# Nanobody substitutions against a DUF4397 domain-containing protein from Histidinibacterium lentulum

Target sequence: MIEMDDGTFETATRLGPDIIRVTGSYPGDADDGYIVDLARGLYTLVYLDIYDGSPDPSSRATYSFADPAAEMPAPEPDSTVTLDVIGLDSGGIFTETQTYSFGPAYDLDIGGCSYAAIDVEVVYGDLVNEVEVYTLLTDLSFSVLTAYDDEFGQDAYRPVRIFLP

Starting nanobody, numbered sequentially like the target: EVQLVESGGGLVQAGGSLRLSCVASGIELSNFYQAWYRQPPGNERDWVATIRLYITRYADSVKGRFTVSRDNAKNTLYLQMNSLEPEDTATYYCWDYRNDIWGQGTLVTVSS

Predicted complex (target, then binder):
Amino acid sequence: MIEMDDGTFETATRLGPDIIRVTGSYPGDADDGYIVDLARGLYTLVYLDIYDGSPDPSSRATYSFADPAAEMPAPEPDSTVTLDVIGLDSGGIFTETQTYSFGPAYDLDIGGCSYAAIDVEVVYGDLVNEVEVYTLLTDLSFSVLTAYDDEFGQDAYRPVRIFLP
Amino acid sequence: EVQLVESGGGLVQAGGSLRLSCVASGIELSNFYQAWYRQPPGNERDWVATIRLYITRYADSVKGRFTVSRDNAKNTLYLQMNSLEPEDTATYYCWDYRNDIWGQGTLVTVSS
């Protein structure tokens, strides 16, 4: 479980060698949240909203990549990859390019412990002014949103605690 | 006939709350970007909030007071507005990025 400075909590469950399920909860809302399945702790495969304590099938989004999870790009510091994705959500079938820009490797202190980390900037399609920044904890194969930049400004989020089972 | 229809506006005293709804018809709302904008009387349209998947963003003037959400089962986008101030008086519009469509707007008036 990871706690963010805005009160968001995320819990990861391993579904396979290269796939984790992240279940998140919103601050102050015990019954609502989300589910995200991640390949290699970074690449979104499946998304669902949680409403009233239950996954909402109408919110399901699925993303199909050219390669299976085990063969998707490993995080390489100071590199950039662009992936072509076919998605399906309630709005129908869509195509999307996703550009991942990996920063330098560094050590991140969370709750008095040190974690190997890489920041990853993600841009979707032509939305070059809309940058999501995820911090990938490379030894844990787990990522969290830590910043969002757009033409209206920047939001930043900080992990404050990690609870290992 | 693809449209977004806002509702829930009205007159409210400062400190009050309103919940706006934006119901889509002719399309199903995607999990990609939807947003709320507002246009104060005699002014330009200002951004209020954006949602994509679970990620929500807010203009500084409404952070902590407003909450955007999407209910795909009801094909509806919501804006919960708490602790309303007279400066929140505006016509509120919803917007769907994928289809580039706007609603007709719903008027919110906050009296002191």
């Amino acid at each position: 479980m990871i706690e963010m400075d805005d009160g968001t909590f995320e819990t990861a469950t391993r579904l396979g060698p290269d796939i984790i399920r992240v279940t998140g909860s919103y601050p102050g809302d015990a019954d609502d949240g989300y589910i995200v399945d991640l390949a290699r702790g970074l690449y979104t495969l499946v998304y669902l909203d949680i409403y009233d304590g239950s996954p909402d099938p109408s919110s399901r989004a699925t993303y199909s990549f050219a390669d299976p999870a085990a063969e998707m790009p490993a995080p390489e510091p100071d590199s950039t990859v662009t992936l072509d994705v076919i998605g399906l959500d309630s709005g129908g079938i869509f195509t999307e390019t996703q550009t991942y820009s990996f920063g330098p490797a560094y050590d991140l202190d969370i709750g008095g412990c040190s974690y190997a980390a890489i920041d990853v900037e993600v841009v979707y399609g032509d939305l070059v002014n809309e940058v999501e920044v995820y911090t990938l904890l490379t030894d844990l194969s787990f990522s969290v949103l830590t910043a969002y930049d757009d033409e209206f400004g920047q939001d930043a989020y900080r992990p404050v605690r990690i609870f290992l089972p | 006939e693809v449209q977004l229809v806002e509702s829930g506006g009205g007159l409210v005293q400062a400190g009050g709350s309103l919940r706006l709804s934006c119901v889509a018809s002719g399309i199903e709302l995607s999990n990609f970007y939807q947003a709320w904008y507002r246009q104060p009387p005699g002014n330009e349209r200002d951004w209020v909030a954006t949602i994509r998947l679970y990620i929500t963003r807010y203009a500084d003037s409404v952070k902590g007071r407003f909450t955007v959400s999407r209910d795909n089962a009801k094909n509806t986008l919501y804006l919960q507005m708490n602790s309303l101030e007279p400066e929140d008086t505006a016509t509120y519009y919803c917007w769907d990025y994928r289809n580039d469509i706007w609603g007709q707007g719903t008027l919110v008036t906050v009296s002191s």

All structures and binding outcomes here are predictions from modeled interfaces, not measurements.

## N31P

Is the N31P variant worth pursuing for binding?

Result: No, it is predicted to bind far worse. In CDR1, N31 hydrogen-bonds to the backbone of target S59 and, through its own backbone, to target D89. The variant cannot be placed reliably, probably because proline lacks hydrogen-bond donors and constrains the loop.

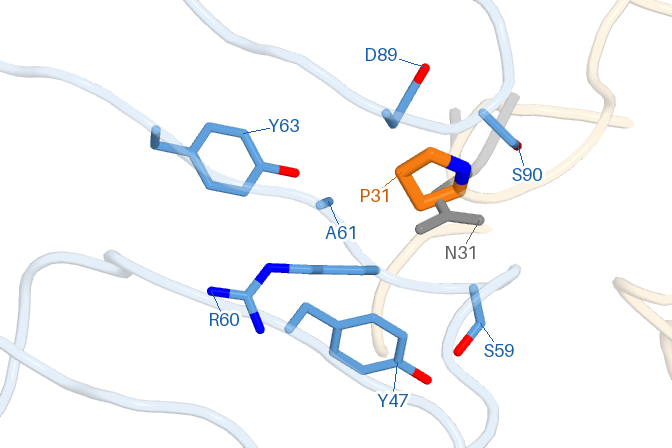
N31P overlaid on the parent's pose near target S59 and D89, with the old side chain gray, the new one orange and target residues blue. Only one of the repeated predictions is pictured each time, with dashes for its possible hydrogen bonds; the text goes by what most predictions agree on, which may be fewer bonds.

## I55F

How does I55F rate as a modification to binding?

Result: Very harmful, the prediction suggests. I55 in CDR2 rests against L145 and Y148 on the target's strands. Phenylalanine leaves the binding arrangement uncertain. It is also hydrophobic, so its larger, flatter shape is the likelier problem.

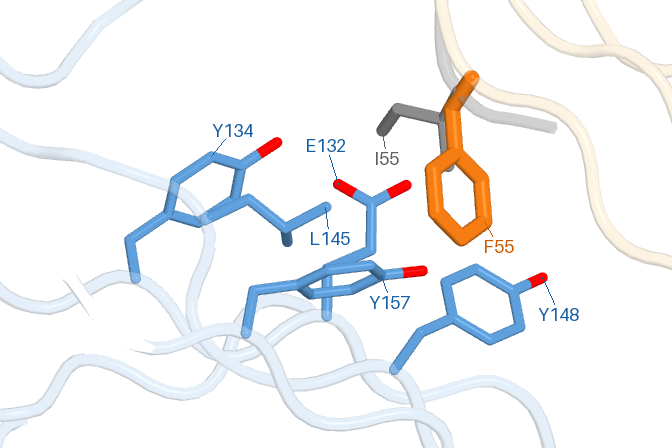
I55F near target L145 and Y148.

## S30H

In which direction does S30H move binding?

Result: Downward: predicted binding deteriorates. S30 in CDR1 only grazes the target loop formed by D89, S90 and G91. With histidine, no dependable complex emerges, perhaps because a ring crowds this close approach.

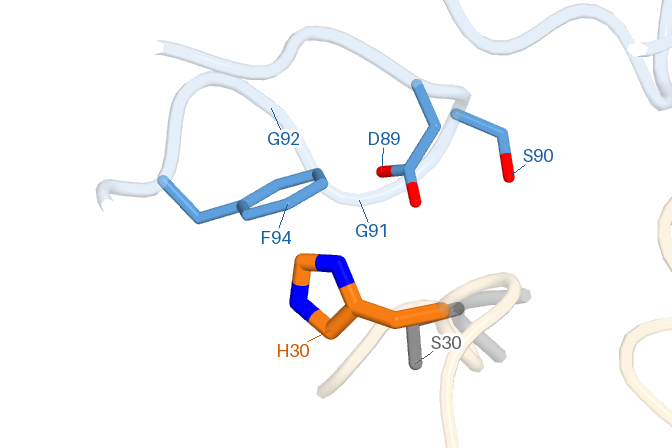
S30H beside target D89, S90 and G91.

## S30W

Is S30W beneficial, detrimental or neutral?

Result: Strongly detrimental, as modeled. Tryptophan puts a still larger ring system where serine skims the same target loop, and the nanobody's position is again unresolved. The steeper decline fits a shortage of room.

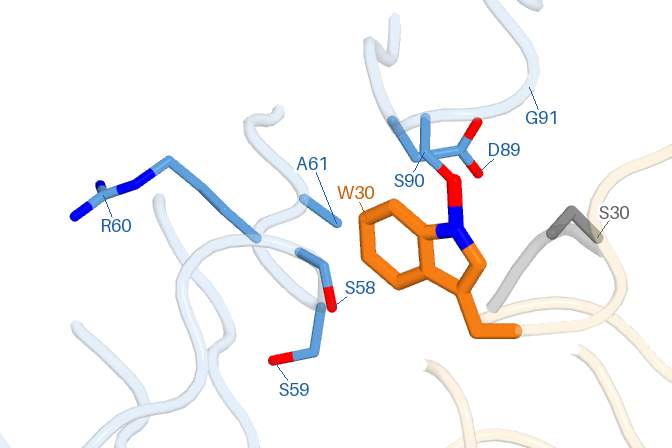
S30W near target S59, D89 and S90.

## L53S

Does binding rise after L53S?

Result: No, it is predicted to fall sharply. L53 in CDR2 lies against target Y47, and the serine variant has no trustworthy fit. A small, polar side chain probably cannot cover the aromatic ring as leucine does.

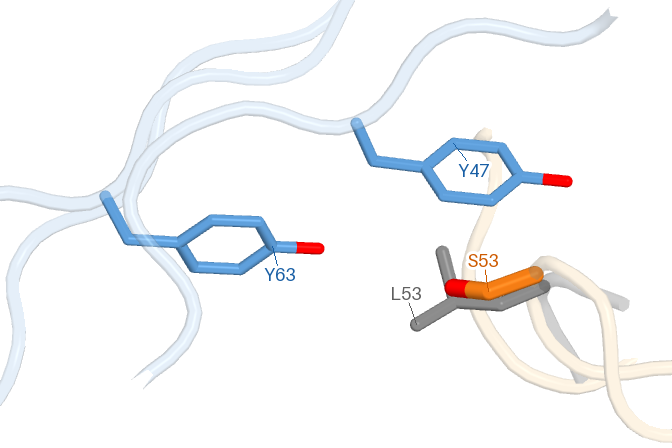
L53S near target Y47 and Y63.

## R98W

Is R98W worth pursuing?

Result: No, its computed binding is far worse. R98 in CDR3 forms a salt bridge with target D89 and leans on target F94. Tryptophan might suit an aromatic neighbor but cannot supply the charge, and the model finds no convincing complex.

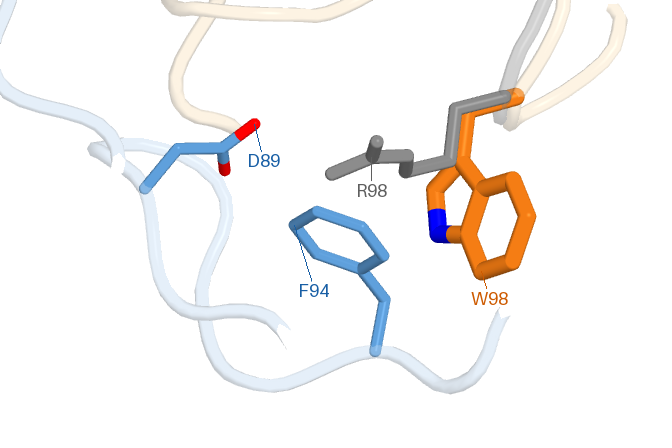
R98W overlaid on the parent's pose near target D89 and F94.

## Y54H

How does Y54H rate for binding?

Result: Beneficial, most likely, according to the prediction. Y54 in CDR2 nestles among target Y26, Y34 and Y47, with a backbone hydrogen bond to that Y47. Histidine keeps these contacts, so they do not explain the gain, though its smaller ring may fit more easily. This variant becomes the parent.

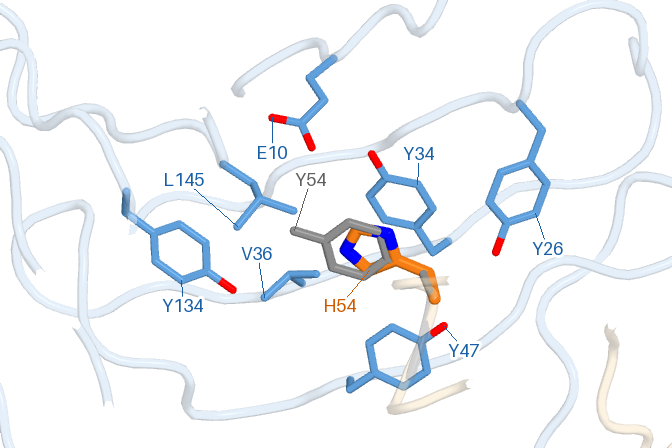
Y54H among target Y26, Y34 and Y47.

## L53I

Which way does binding move with L53I?

Result: Downward: modeled binding weakens. Isoleucine still meets target Y47, but the hydrogen bonds from binder H54 to target Y47 and binder R52 to target Y124 disappear. So does the salt bridge from framework R70 to target D49. Branching nearer the backbone may shift CDR2, suggesting that shape matters alongside hydrophobicity.

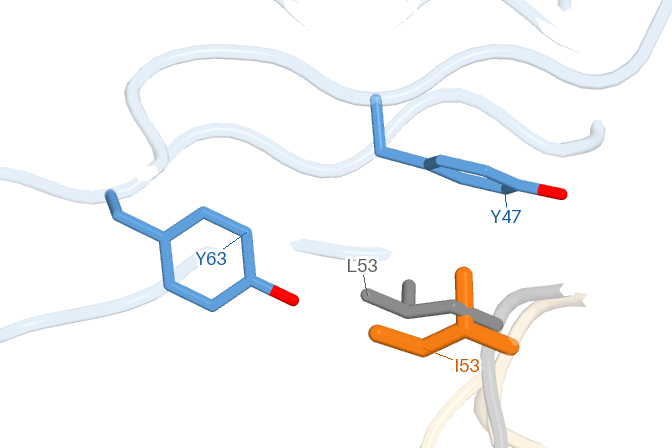
L53I near target Y47 and Y63.

## R98N

Which label fits R98N: beneficial, detrimental or neutral?

Result: Detrimental, by prediction. Arginine reaches target D89 and F94, whereas asparagine makes no lasting contact with the target. Polarity alone seems a poor replacement for length and positive charge.

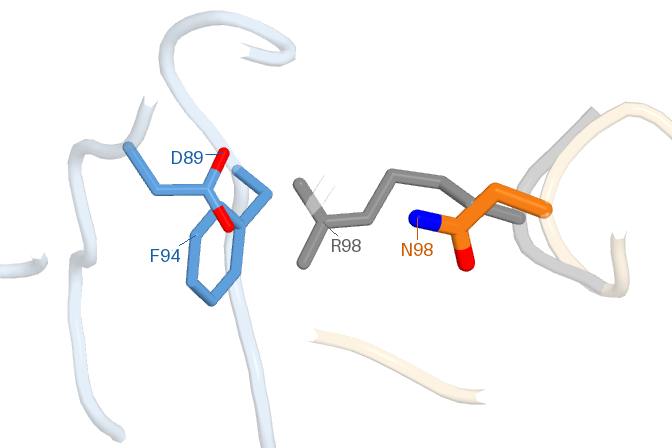
R98N near target D89 and F94.

## I55F on the H54 parent

Does binding rise after I55F in this background?

Result: No, it is expected to fall. Phenylalanine keeps target L145 but trades target Y148 for Y134. Binder A73 gains a backbone hydrogen bond to target S58, while binder R70 loses its salt bridge to target D49. The ring appears to fit only by shifting the interface.

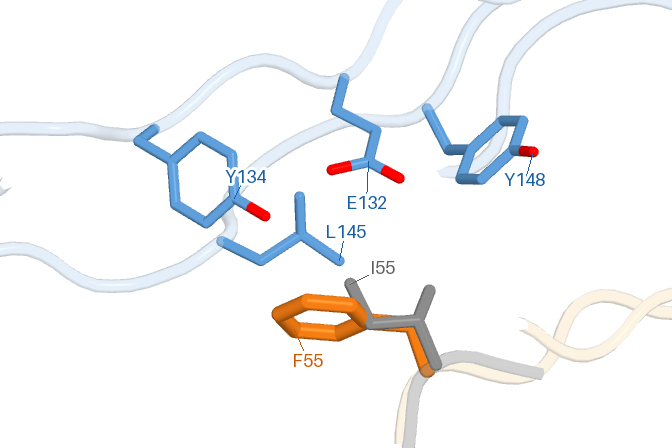
I55F near target Y134, L145 and Y148.

## R98W on the H54 parent

Is R98W worth pursuing alongside H54?

Result: No, predicted binding is again far worse. Without the arginine that engages target D89 and F94, the complex remains ill-defined. The improvement in CDR2 evidently does not make up for this loss in CDR3.

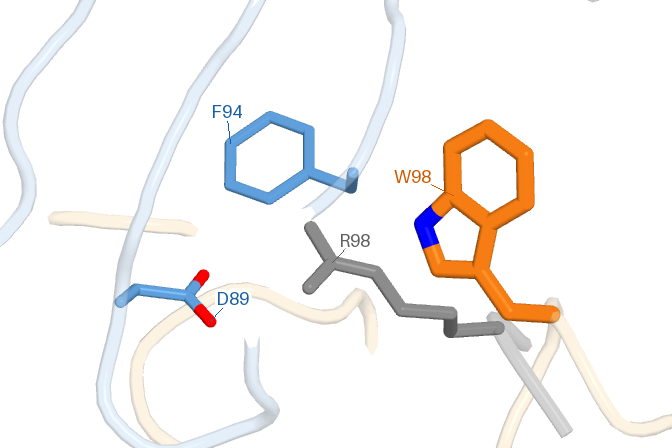
R98W overlaid on the H54 parent's pose beside target D89 and F94.

## S30G

How does S30G rate as a change to binding?

Result: Beneficial, in the model. Like serine, glycine only brushes target D89, S90 and G91, so no new contact accounts for the gain. Less bulk or a freer backbone may help CDR1 settle, consistent with the declines for histidine and tryptophan. The parent now carries G30 and H54.

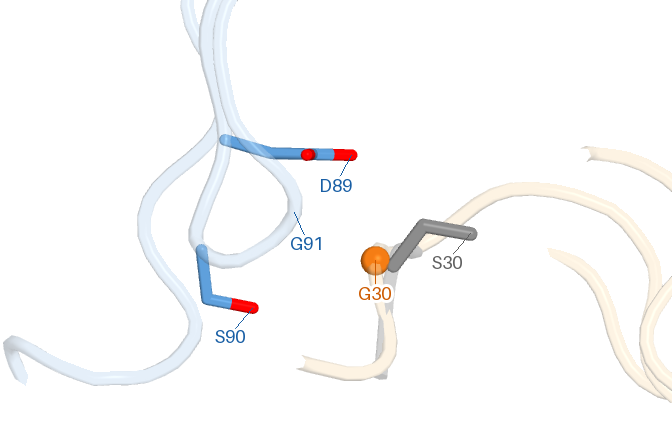
S30G beside target D89, S90 and G91.

## R98Y

In which direction does R98Y shift binding?

Result: Steeply downward, as computed. Tyrosine offers a ring and a hydroxyl in place of arginine's contacts with target F94 and D89, yet yields no reliable placement. Every replacement tried here removes the positive charge, pointing to the salt bridge as the likely need.

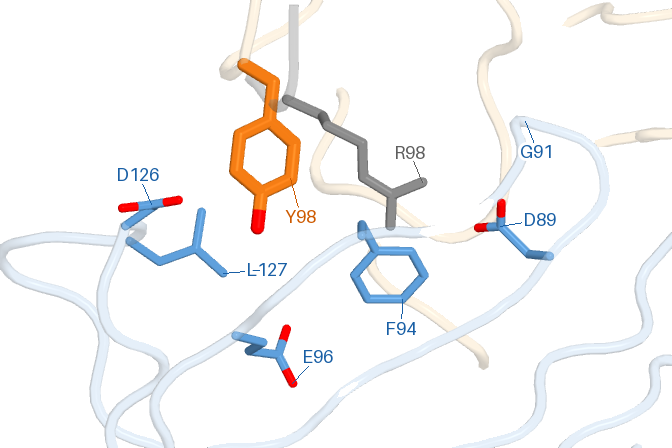
R98Y near target D89, F94 and E96.

## E28T

Is E28T best called beneficial, detrimental or neutral?

Result: Neutral, with predicted binding about the same. E28 in CDR1 has only glancing contact with target S90 and G91. Threonine sits more firmly against target S90 without evident benefit, suggesting a tolerant edge position. The parent keeps E28.

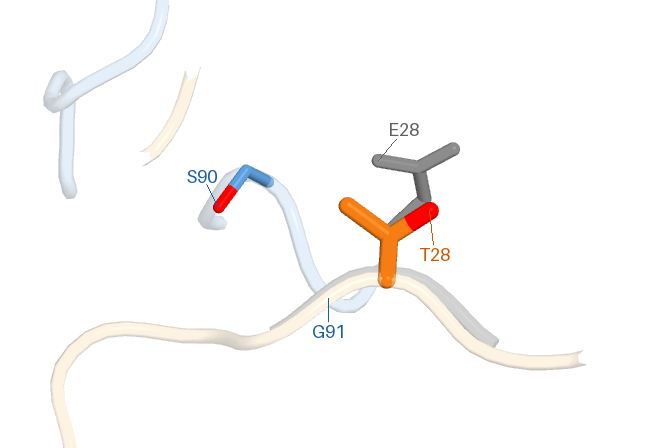
E28T near target S90 and G91.

## F32Y

Does binding increase after F32Y?

Result: No, the prediction is that it falls. F32 in CDR1 contacts target Y124 and L127. Tyrosine keeps target Y124 and both touches and hydrogen-bonds to target E96, but loses L127. Binder R57 also loses its hydrogen bond to the backbone of target G153. The new polar contact apparently does not repay these losses.

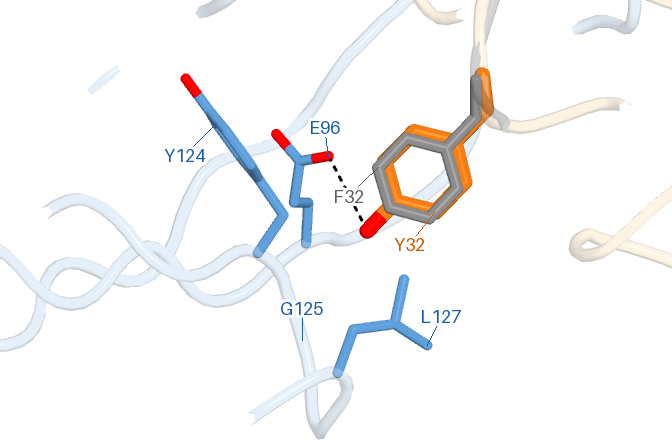
F32Y near target E96, Y124 and L127.

## I55R

Is the I55R variant worth pursuing?

Result: No, modeled binding is far worse. Arginine retains target L145 but loses Y148. Elsewhere, binder E28 settles against target S90, binder R52 pairs with target E96, and binder Y97 hydrogen-bonds to the backbone of target D126. However, binder L29 loses its backbone hydrogen bond to target S90, and binder F32 leaves target Y124 and L127. Like phenylalanine, arginine may be too large here, and it brings charge to a hydrophobic patch.

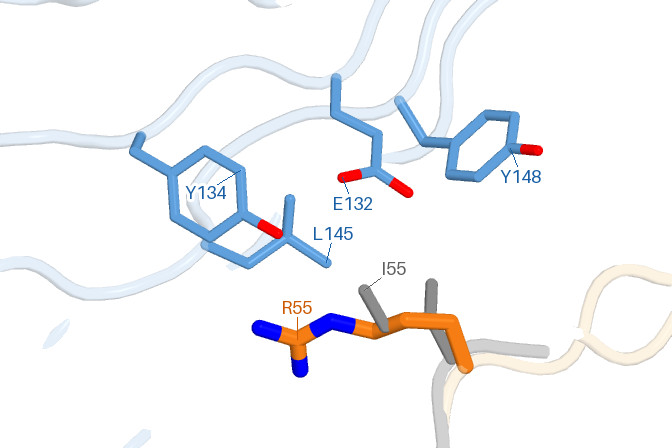
I55R near target L145 and Y148.

## R52L

How does R52L rate for binding?

Result: Severely harmful, by prediction. R52 in CDR2 lies along target Y124, hydrogen-bonds to it and forms a salt bridge with target E132. Leucine can make neither polar interaction, which probably explains why the model cannot settle on a bound arrangement.

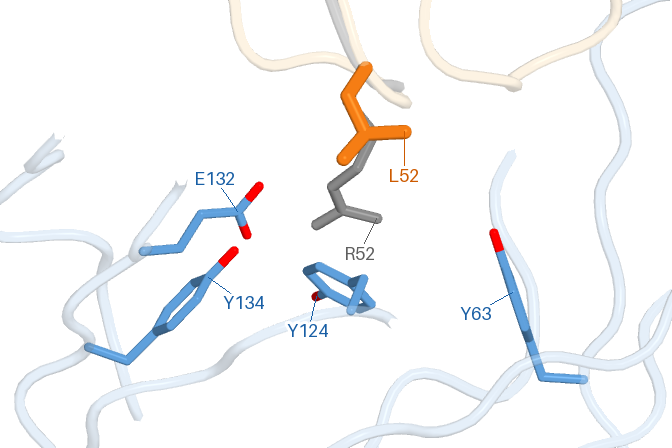
R52L overlaid on the parent's pose near target Y124 and E132.

## The final design

The best design combines Y54H and S30G. Its predicted binding is far better than that of the starting nanobody, and its modeled interface carries moderate confidence.

Final sequence: EVQLVESGGGLVQAGGSLRLSCVASGIELGNFYQAWYRQPPGNERDWVATIRLHITRYADSVKGRFTVSRDNAKNTLYLQMNSLEPEDTATYYCWDYRNDIWGQGTLVTVSS

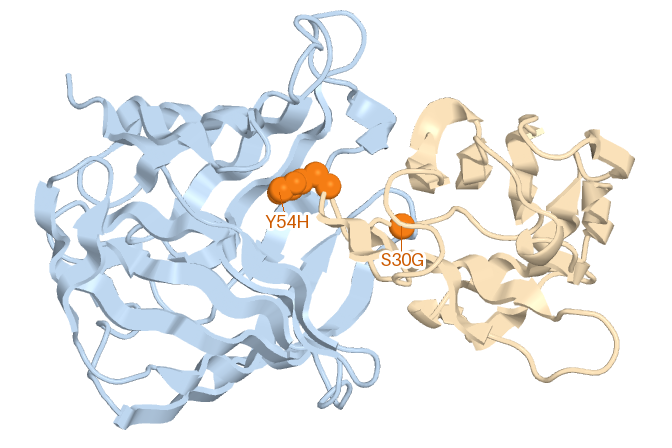
The final complex, with the target pale blue, the binder pale orange and the changed side chains as orange spheres.

## What does this target want from a binder?

The predictions favor arginines opposite the target's acidic residues: binder R52 at E132 and binder R98 at D89, each also lying against an aromatic ring. Binder R57 pairs with target D150 and D155, and binder K63 with target D155, though neither was varied.

The hydrophobic contacts appear sensitive to shape. The models prefer binder L53 against target Y47, binder I55 against target L145 and Y148, and binder F32 against target Y124 and L127. Histidine outperforms tyrosine at binder position 54, beside target Y34 and Y47.

Near the target's D89–G91 loop, the predictions favor glycine at binder position 30 and the hydrogen bonds of binder N31, while position 28 tolerates glutamate or threonine. On the binder, they argue against rings at 30, proline at 31, tyrosine at 32, serine or isoleucine at 53, larger side chains at 55, and removing the charge at 52 or 98.